# Side-chain swaps in an antibody Fv against DsrE

The target was the bacterial sulfur reduction protein DsrE.

Target sequence: MNVLFIISSDDGETIYNAMRLANVAVKKGDEVRVFMLGKGVLFERAGSEPFDVMGQINQFEGDFYV

Starting Fv, numbered sequentially along each chain: VH: EVQLVESGGGLVQPGGSLRLSCAASGFESELKPMSWVRQAPGKGPEWVANIGLFGGGIHYVDSVKGRFTISRDNAKNSLYLQMNSLRAEDTAVYYCARGKGSRRYFYYWGQGTLVTVSS VL: DIQMTQSPSSLSASVGDRVTVTCRASEFISNKLNWYQQKPGKAPKVLIYAADKLESGVPSRFSGSGSGTDFTLTISSLQPEDFATYYCQQYYSDSWTFGQGTKLEIK

Predicted complex (target, then binder):
Amino acid sequence: MNVLFIISSDDGETIYNAMRLANVAVKKGDEVRVFMLGKGVLFERAGSEPFDVMGQINQFEGDFYV
Amino acid sequence: EVQLVESGGGLVQPGGSLRLSCAASGFESELKPMSWVRQAPGKGPEWVANIGLFGGGIHYVDSVKGRFTISRDNAKNSLYLQMNSLRAEDTAVYYCARGKGSRRYFYYWGQGTLVTVSS
Amino acid sequence: DIQMTQSPSSLSASVGDRVTVTCRASEFISNKLNWYQQKPGKAPKVLIYAADKLESGVPSRFSGSGSGTDFTLTISSLQPEDFATYYCQQYYSDSWTFGQGTKLEIK
């Protein structure tokens, strides 16, 4: 299946859970694209305990766009 | 056109160091995990290391842990392998490689750079 | 680490033959297996991904099957350009491993 994630929020929990779902989709064999738009481009500073945003992003194996 | 180009290989004595580089060009703006794969003369390929989109999620084959360091610079579209404490068994052609789409495989490969470790 | 054992190590066959090569994982790897072809002096080229999916641009005479620990690559009608070495590779664990290869020689 082809899945598109558009992330326009800088909320750490939101980004974390979206990327966790994107990673599950990739592991299930889906073709996944993630686009970081608007406030979503702030993802590098969005994480906080317990939401390791960059941990989820660094394991992502689909196409990631900033 | 899409290209991966390795450089930095050469002849080095045991215990020496080399730094390999891989320049990526022709890809669109997507970020992908990247890898080093090596192949000794007359042998099959051996995965060496993987690195995630922003420098985390690093894994190494056991035989190079503590000696090799993978890194990347996304602003330069470049991948690196710092190789220290080199041994004869590290002699190989070193390839950088990455996947295509969401598939976990090696689709794009460079031409390779030869590392020879000999006394 | 997960060891990948290929059989046979080498074989000879004629143009038009059906060729089968196998790959066995030392532990369960689901369908997380790729097949590559490598010709002398060239980097490997992916043929099959996720055990049984044909990569775009690869001839349909190539097919893959299997799941769990036992996997097969089949060439239904061997062509002269299929002279190469074939490798399986697992990505189930964080330590990816290749098989030792099967060298296909055309008579």

All structures and outcomes here reflect a model's picture of the interface, and none was measured at the bench.

## Heavy-chain Lys32→Tyr and Ser102→Arg

Heavy-chain Lys32 formed a salt bridge with target Asp63, while heavy-chain Ser102 lay against target Val26 and Glu31 and hydrogen-bonded to the Val32 backbone. Swapping them for tyrosine and arginine left the mutant far behind the starting design in the prediction. No reliable pose emerged. A lost charge pair or crowding at the serine site could have been responsible.

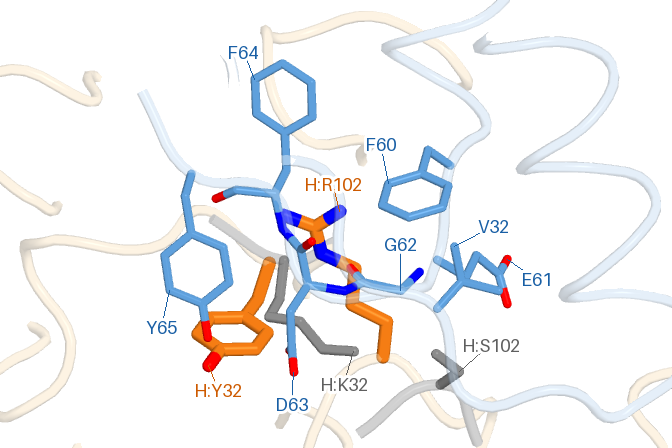
Heavy-chain Lys32→Tyr and Ser102→Arg overlaid on the earlier pose, with old side chains gray, new ones orange and target residues, including Val32 and Asp63, blue. Only one of the repeated predictions is pictured each time, with dashes for its possible hydrogen bonds; some don't hold up in repeat predictions, and the text doesn't count them.

## Heavy-chain Ser29→Asn and Leu53→Gly

Heavy-chain Ser29 only grazed target Phe64 and Tyr65, whereas heavy-chain Leu53 rested on target Ile57, Phe60 and Phe64. The mutant was inferior to the starting design by the score. Asparagine bonded to the target's Phe64 backbone, but glycine gave up nearly all of leucine's contacts and the pose shifted. The lost packing probably outweighed the new bonds.

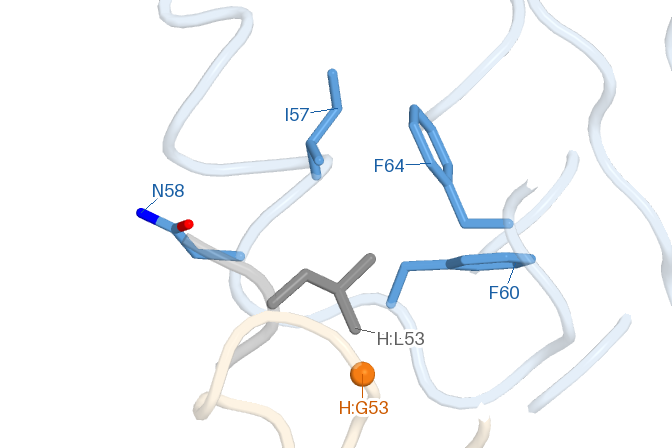
Heavy-chain Leu53→Gly beside target Ile57, Asn58, Phe60 and Phe64.

## Heavy-chain Pro33→Arg and Leu53→Pro

Heavy-chain Pro33, which touched target Glu61, became arginine, and heavy-chain Leu53, on the hydrophobic patch around target Ile57, became proline. This mutant came out ahead in the prediction and became the current lead. Arginine formed a salt bridge with target Glu61, bonded to the Asn58 backbone and leaned on Phe60, while proline met target Ile57 and Asn58. The new charge pair and a stiffer loop may both have helped.

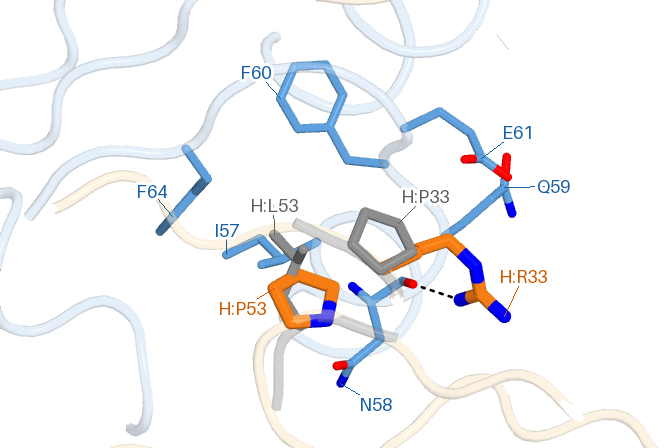
Heavy-chain Pro33→Arg and Leu53→Pro with target Ile57, Asn58, Phe60 and Glu61.

## Heavy-chain Phe54→Trp and Arg103→Leu

In CDR-H2, heavy-chain Phe54 sat among target Phe43, Met54, Ile57 and Phe64. In CDR-H3, heavy-chain Arg103 paired with target Glu31. With tryptophan and leucine in their places, the mutant was far less likely to bind than the current lead, by the model, and could not be placed with confidence. The larger ring may have fitted poorly, and leucine could not keep the salt bridge.

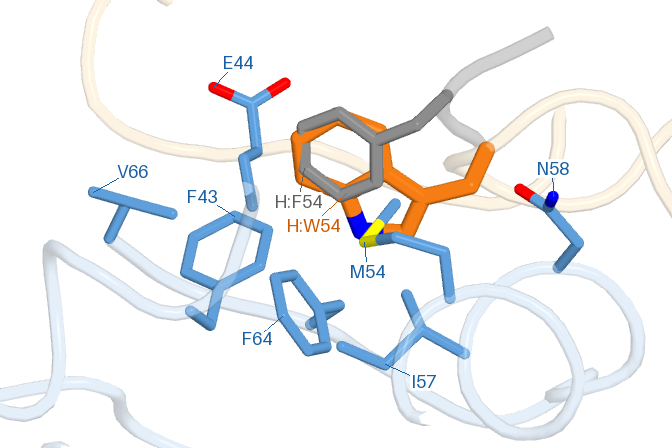
Heavy-chain Phe54→Trp among target Phe43, Met54, Ile57 and Phe64.

## Heavy-chain Gly52→Met and Pro53→Arg

Heavy-chain Gly52 scarcely reached target Asn58, and the adjacent proline lay on target Ile57 and Asn58. Long side chains at both sites made the mutant far inferior by the score. Methionine met target Asn58 and Gln59, and arginine bonded to the target backbone, but heavy-chain Leu31 and Arg33 lost their own bonds to it. The added bulk apparently displaced useful neighbours.

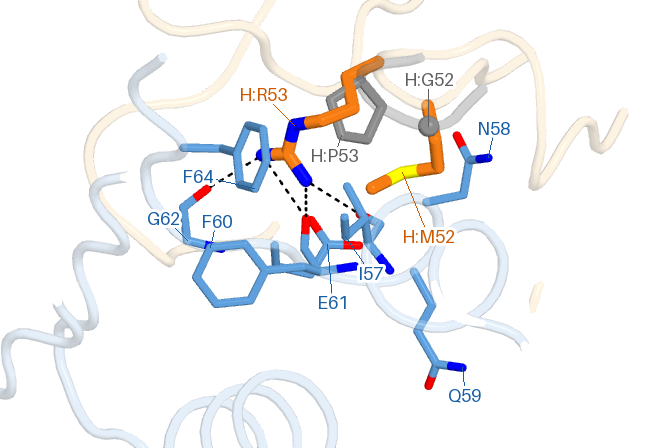
Heavy-chain Gly52→Met and Pro53→Arg near target Ile57, Asn58, Gln59 and Phe60.

## Heavy-chain Ser29→Ala and Lys32→Glu

Alanine replaced the lightly engaged heavy-chain Ser29, and glutamate replaced heavy-chain Lys32, which held target Asp63 and the Glu61 backbone. A much weaker binder was expected, and its placement was uncertain. Repulsion was a likely cause, since the swap put a negative charge beside acidic target residues.

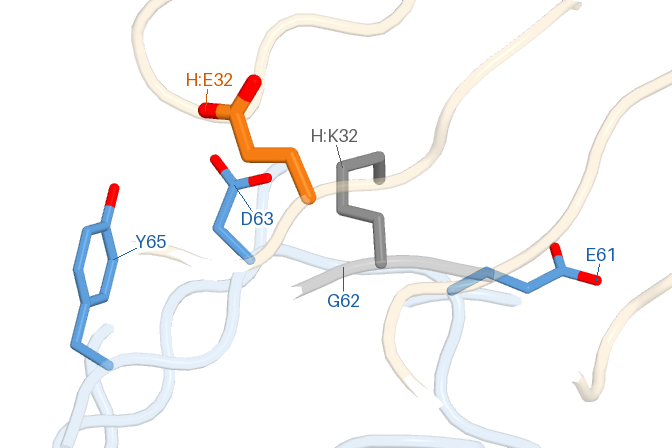
Heavy-chain Lys32→Glu beside target Glu61, Gly62, Asp63 and Tyr65.

## Heavy-chain Ser102→Tyr and light-chain Lys32→Asp

Heavy-chain Ser102 bonded to the target strand at Glu31 and Val32, and light-chain Lys32 to the backbone of target Lys27. The prediction put this mutant far behind the current lead. Tyrosine kept only packing against target Glu31, and aspartate found no lasting partner. The loss of hydrogen bonds at both sites plausibly explained the drop.

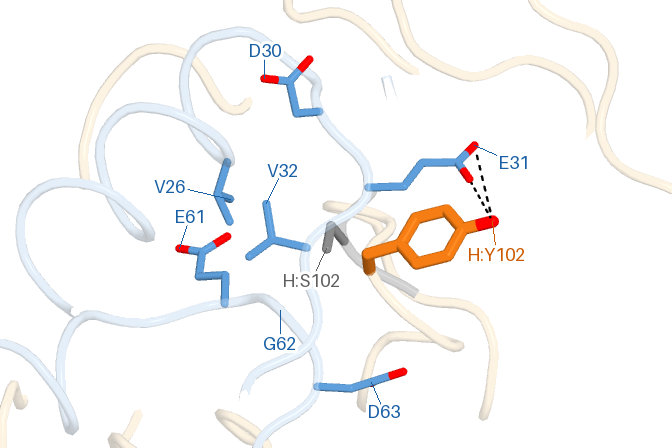
Heavy-chain Ser102→Tyr near target Val26, Glu31 and Val32.

## Heavy-chain Leu31→Phe and light-chain Ser30→Asp

In the current lead, heavy-chain Leu31 made only a backbone hydrogen bond to target Phe64, and light-chain Ser30 had no persistent contact. The mutant proved superior by the score, and both swaps were carried forward. Phenylalanine lay against target Phe64 and Val66, while aspartate remained unengaged. Heavy-chain Ser29 and Lys32 gained bonds to the target backbone, and heavy-chain Glu30 no longer sat near the like-charged target Asp63. Better hydrophobic cover and less repulsion were plausible reasons, although neither swap was tested alone.

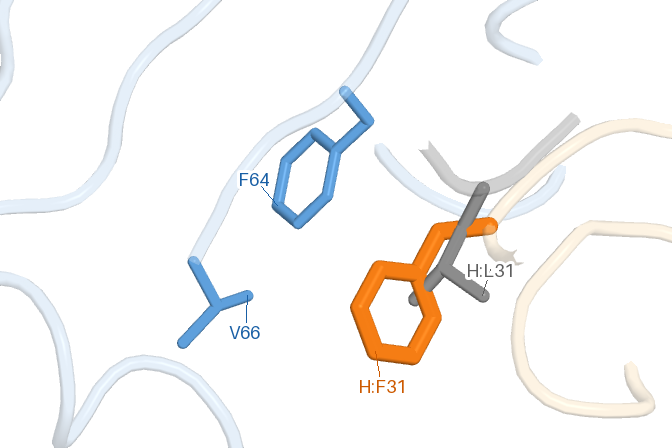
Heavy-chain Leu31→Phe with target Phe64 and Val66.

## Heavy-chain Gly52→Ile and Phe54→Leu

Isoleucine replaced heavy-chain Gly52 near target Asn58, and leucine replaced heavy-chain Phe54 on the hydrophobic patch. By the model, binding became much less likely, with no dependable pose. A branched side chain may have crowded the loop, and leucine may have covered the patch less fully than a ring.

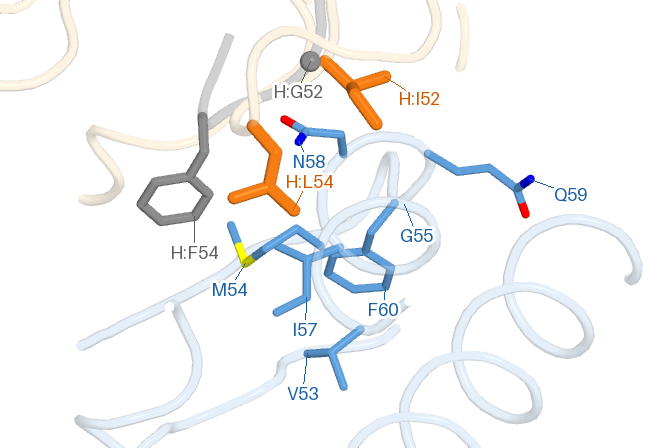
Heavy-chain Gly52→Ile and Phe54→Leu overlaid on the earlier pose, near target Met54, Ile57 and Asn58.

## Heavy-chain Gly52→Ala and Arg103→Gly

These swaps added a methyl group to heavy-chain Gly52, beside target Asn58, and removed the heavy-chain Arg103 side chain that paired with target Glu31. The mutant fell far behind in the prediction. Alanine touched target Asn58, but heavy-chain Arg33 and Pro53 lost packing, and the salt bridge to target Glu31 vanished. Even a methyl may have been too much, though its effect could not be separated from the loss of arginine.

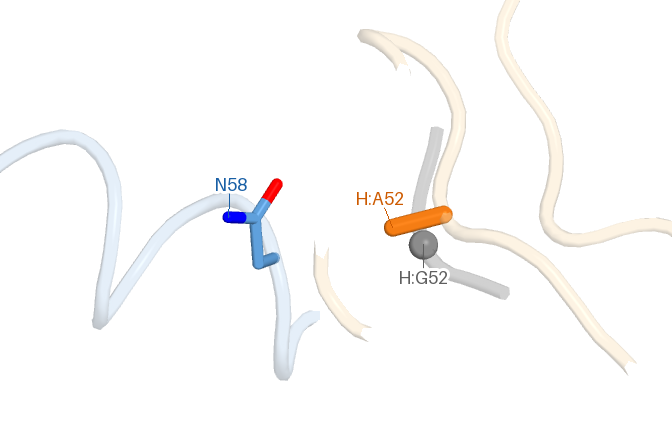
Heavy-chain Gly52→Ala beside target Asn58.

## Heavy-chain Pro53→Asn and Gly55→Ser

Heavy-chain Pro53 rested on target Ile57 and Asn58, and the backbone of heavy-chain Gly55 bonded to that same asparagine. By the score, the mutant was greatly inferior. The new asparagine bonded to the target's Ile57 backbone, but serine and heavy-chain Arg33 both failed to keep the hydrogen bonds to target Asn58. Proline and glycine probably supported a loop shape that their replacements did not.

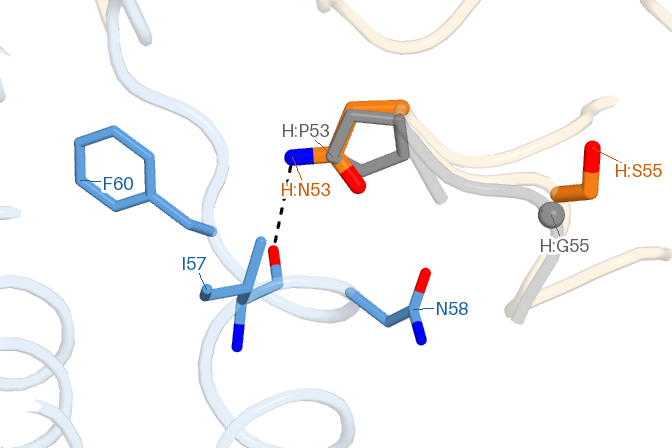
Heavy-chain Pro53→Asn and Gly55→Ser with target Ile57, Asn58 and Phe60.

## Heavy-chain Gly56→Asp and Ser102→Thr

Heavy-chain Gly56 bonded through its backbone to target Asn58, and heavy-chain Ser102 held target Glu31 and Val32. The mutant was expected to be a far weaker binder than the current lead. Yet both new residues kept those bonds and added packing, and only the contact of heavy-chain Arg33 with target Phe60 disappeared. The contacts did not explain so large a drop.

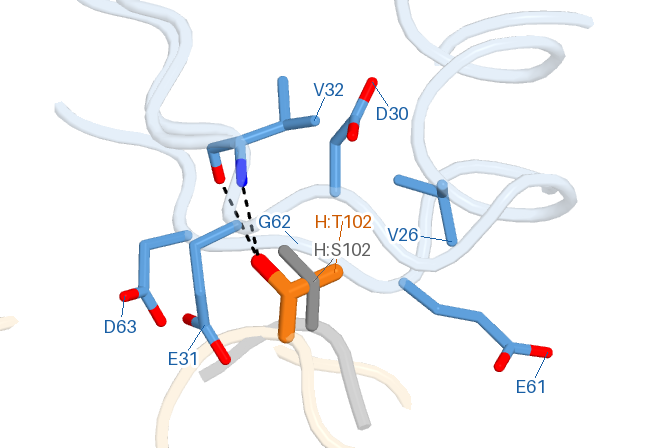
Heavy-chain Ser102→Thr near target Val26, Glu31, Val32 and Gly62.

## Heavy-chain Tyr105→Leu and light-chain Trp96→Leu

Leucine replaced both heavy-chain Tyr105, which had no stable target contact, and light-chain Trp96, which brushed target Glu61. This mutant was more likely to bind, by the model, and took over as the current lead. The heavy-chain leucine settled against target Glu61, while the light-chain one made no lasting contact. Trimming the two aromatics may have eased the fit around that glutamate.

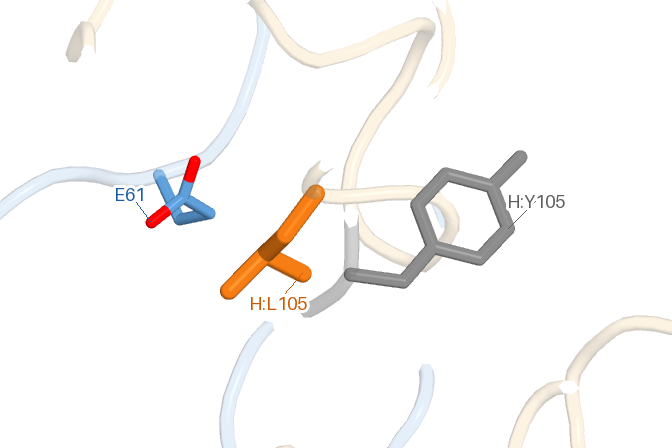
Heavy-chain Tyr105→Leu beside target Glu61.

## Heavy-chain Gly52→Gln and Ser102→Asn

Amide side chains replaced heavy-chain Gly52, near target Asn58, and heavy-chain Ser102, on target Val26, Glu31 and Val32. The result trailed the current lead by a wide margin in the prediction. Glutamine bonded to target Glu61 and asparagine added a bond to the target's Asp30 backbone, but heavy-chain Arg33 lost its bond to target Asn58 and its packing against Phe60 and Glu61. The new contacts seemed to come at the arginine's expense.

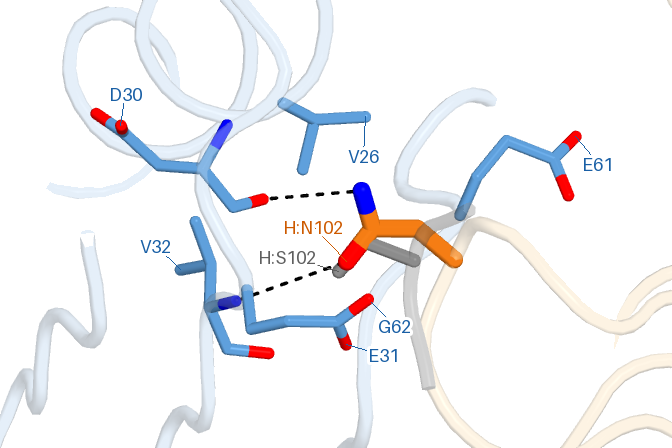
Heavy-chain Ser102→Asn with target Val26, Asp30, Glu31 and Val32.

## Heavy-chain Phe54→Asn and Arg103→Met

Heavy-chain Phe54 covered the hydrophobic patch, and heavy-chain Arg103 paired with target Glu31. Their replacement gave a mutant far inferior by the score. Asparagine bonded to target Glu44 but lost Phe43, Ile57 and Phe64. Methionine lay along target Gly29 to Glu31, and heavy-chain Arg104 took over the salt bridge, which left the lost aromatic packing as the likelier cause.

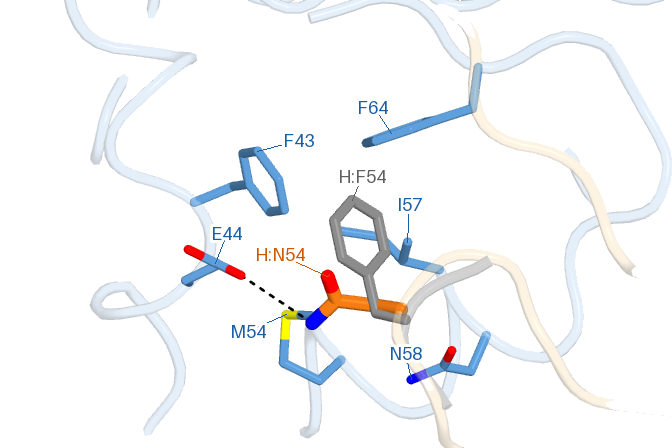
Heavy-chain Phe54→Asn among target Phe43, Glu44, Met54 and Ile57.

## Heavy-chain Phe54→Tyr and Arg103→His

The same heavy-chain residues, on the hydrophobic patch and target Glu31, became tyrosine and histidine. The mutant came out about level in the prediction, and the current lead was retained. Tyrosine preserved the ring's contacts and also reached target Glu44. Histidine bonded to the backbone of target Gly29 and Asp30, and light-chain Lys32 to that of target Lys27, perhaps offsetting the lost salt bridge.

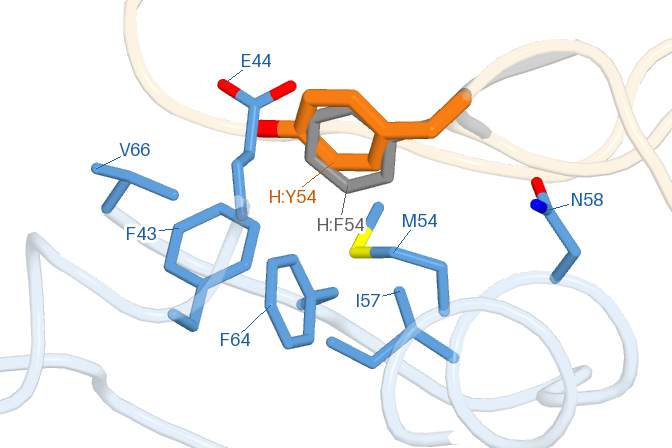
Heavy-chain Phe54→Tyr among target Phe43, Glu44, Met54, Ile57 and Phe64.

## Heavy-chain Arg103→Tyr and Leu105→Phe

Aromatic rings replaced heavy-chain Arg103, the partner of target Glu31, and heavy-chain Leu105, which touched target Glu61. This mutant was expected to be a weaker binder and was not kept. Tyrosine bonded to the target's Gly29 backbone and lay against Glu31 without pairing its charge, while phenylalanine found no new partner. Either the lost salt bridge or the added bulk could have contributed.

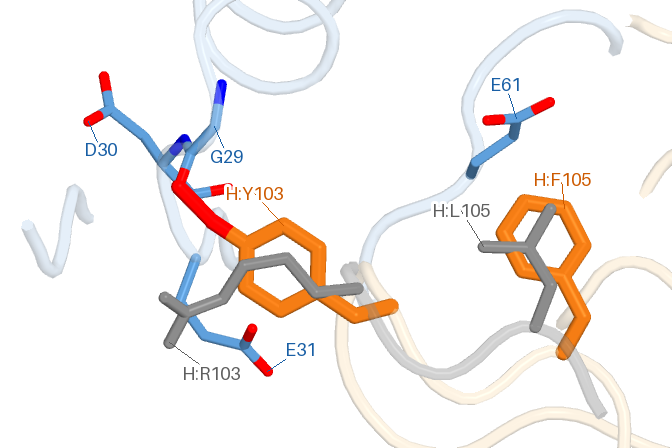
Heavy-chain Arg103→Tyr and Leu105→Phe with target Gly29, Asp30, Glu31 and Glu61.

## The final design and the preferences of DsrE

The best design carried heavy-chain Leu31→Phe, Pro33→Arg, Leu53→Pro and Tyr105→Leu, with light-chain Ser30→Asp and Trp96→Leu. It came out far ahead of the start in the prediction, with a confidently modelled interface.

Final Fv: VH: EVQLVESGGGLVQPGGSLRLSCAASGFESEFKRMSWVRQAPGKGPEWVANIGPFGGGIHYVDSVKGRFTISRDNAKNSLYLQMNSLRAEDTAVYYCARGKGSRRLFYYWGQGTLVTVSS VL: DIQMTQSPSSLSASVGDRVTVTCRASEFIDNKLNWYQQKPGKAPKVLIYAADKLESGVPSRFSGSGSGTDFTLTISSLQPEDFATYYCQQYYSDSLTFGQGTKLEIK

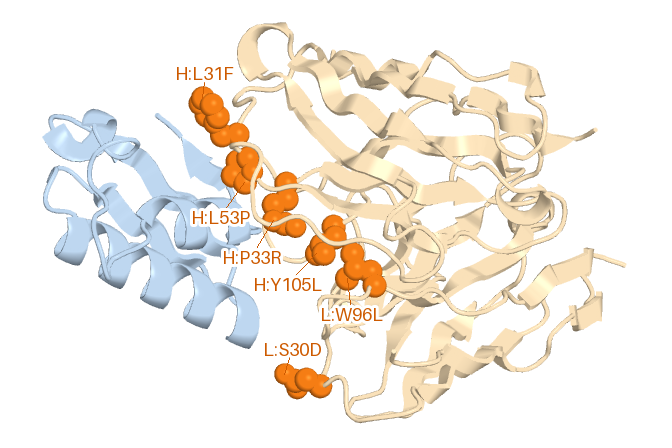
The final complex, with the target pale blue, the binder pale orange and side chains that differ from the start as orange spheres.

The predictions favored a binder that met the target's acidic residues with positive charge: heavy-chain Lys32, Arg33 and Arg103 faced target Asp63, Glu61 and Glu31, respectively. They also favored rings on the hydrophobic surface, with heavy-chain Phe54 against target Phe43, Met54, Ile57 and Phe64, and heavy-chain Phe31 against target Val66. Heavy-chain Tyr54 and His103 were tolerated together.

Elsewhere the preference was for compact side chains: heavy-chain Gly52, Pro53, Gly55 and Gly56 around target Asn58, heavy-chain Ser102 on the target strand at Glu31 and Val32, and a mid-sized heavy-chain Leu105 beside target Glu61. Because the swaps came in pairs, each preference remained an inference. Within that limit, the predictions argued against enlarging those glycines or the serine, removing the charge of heavy-chain Lys32, replacing heavy-chain Phe54 with a larger or non-aromatic residue, and adding contacts that dislodged heavy-chain Arg33.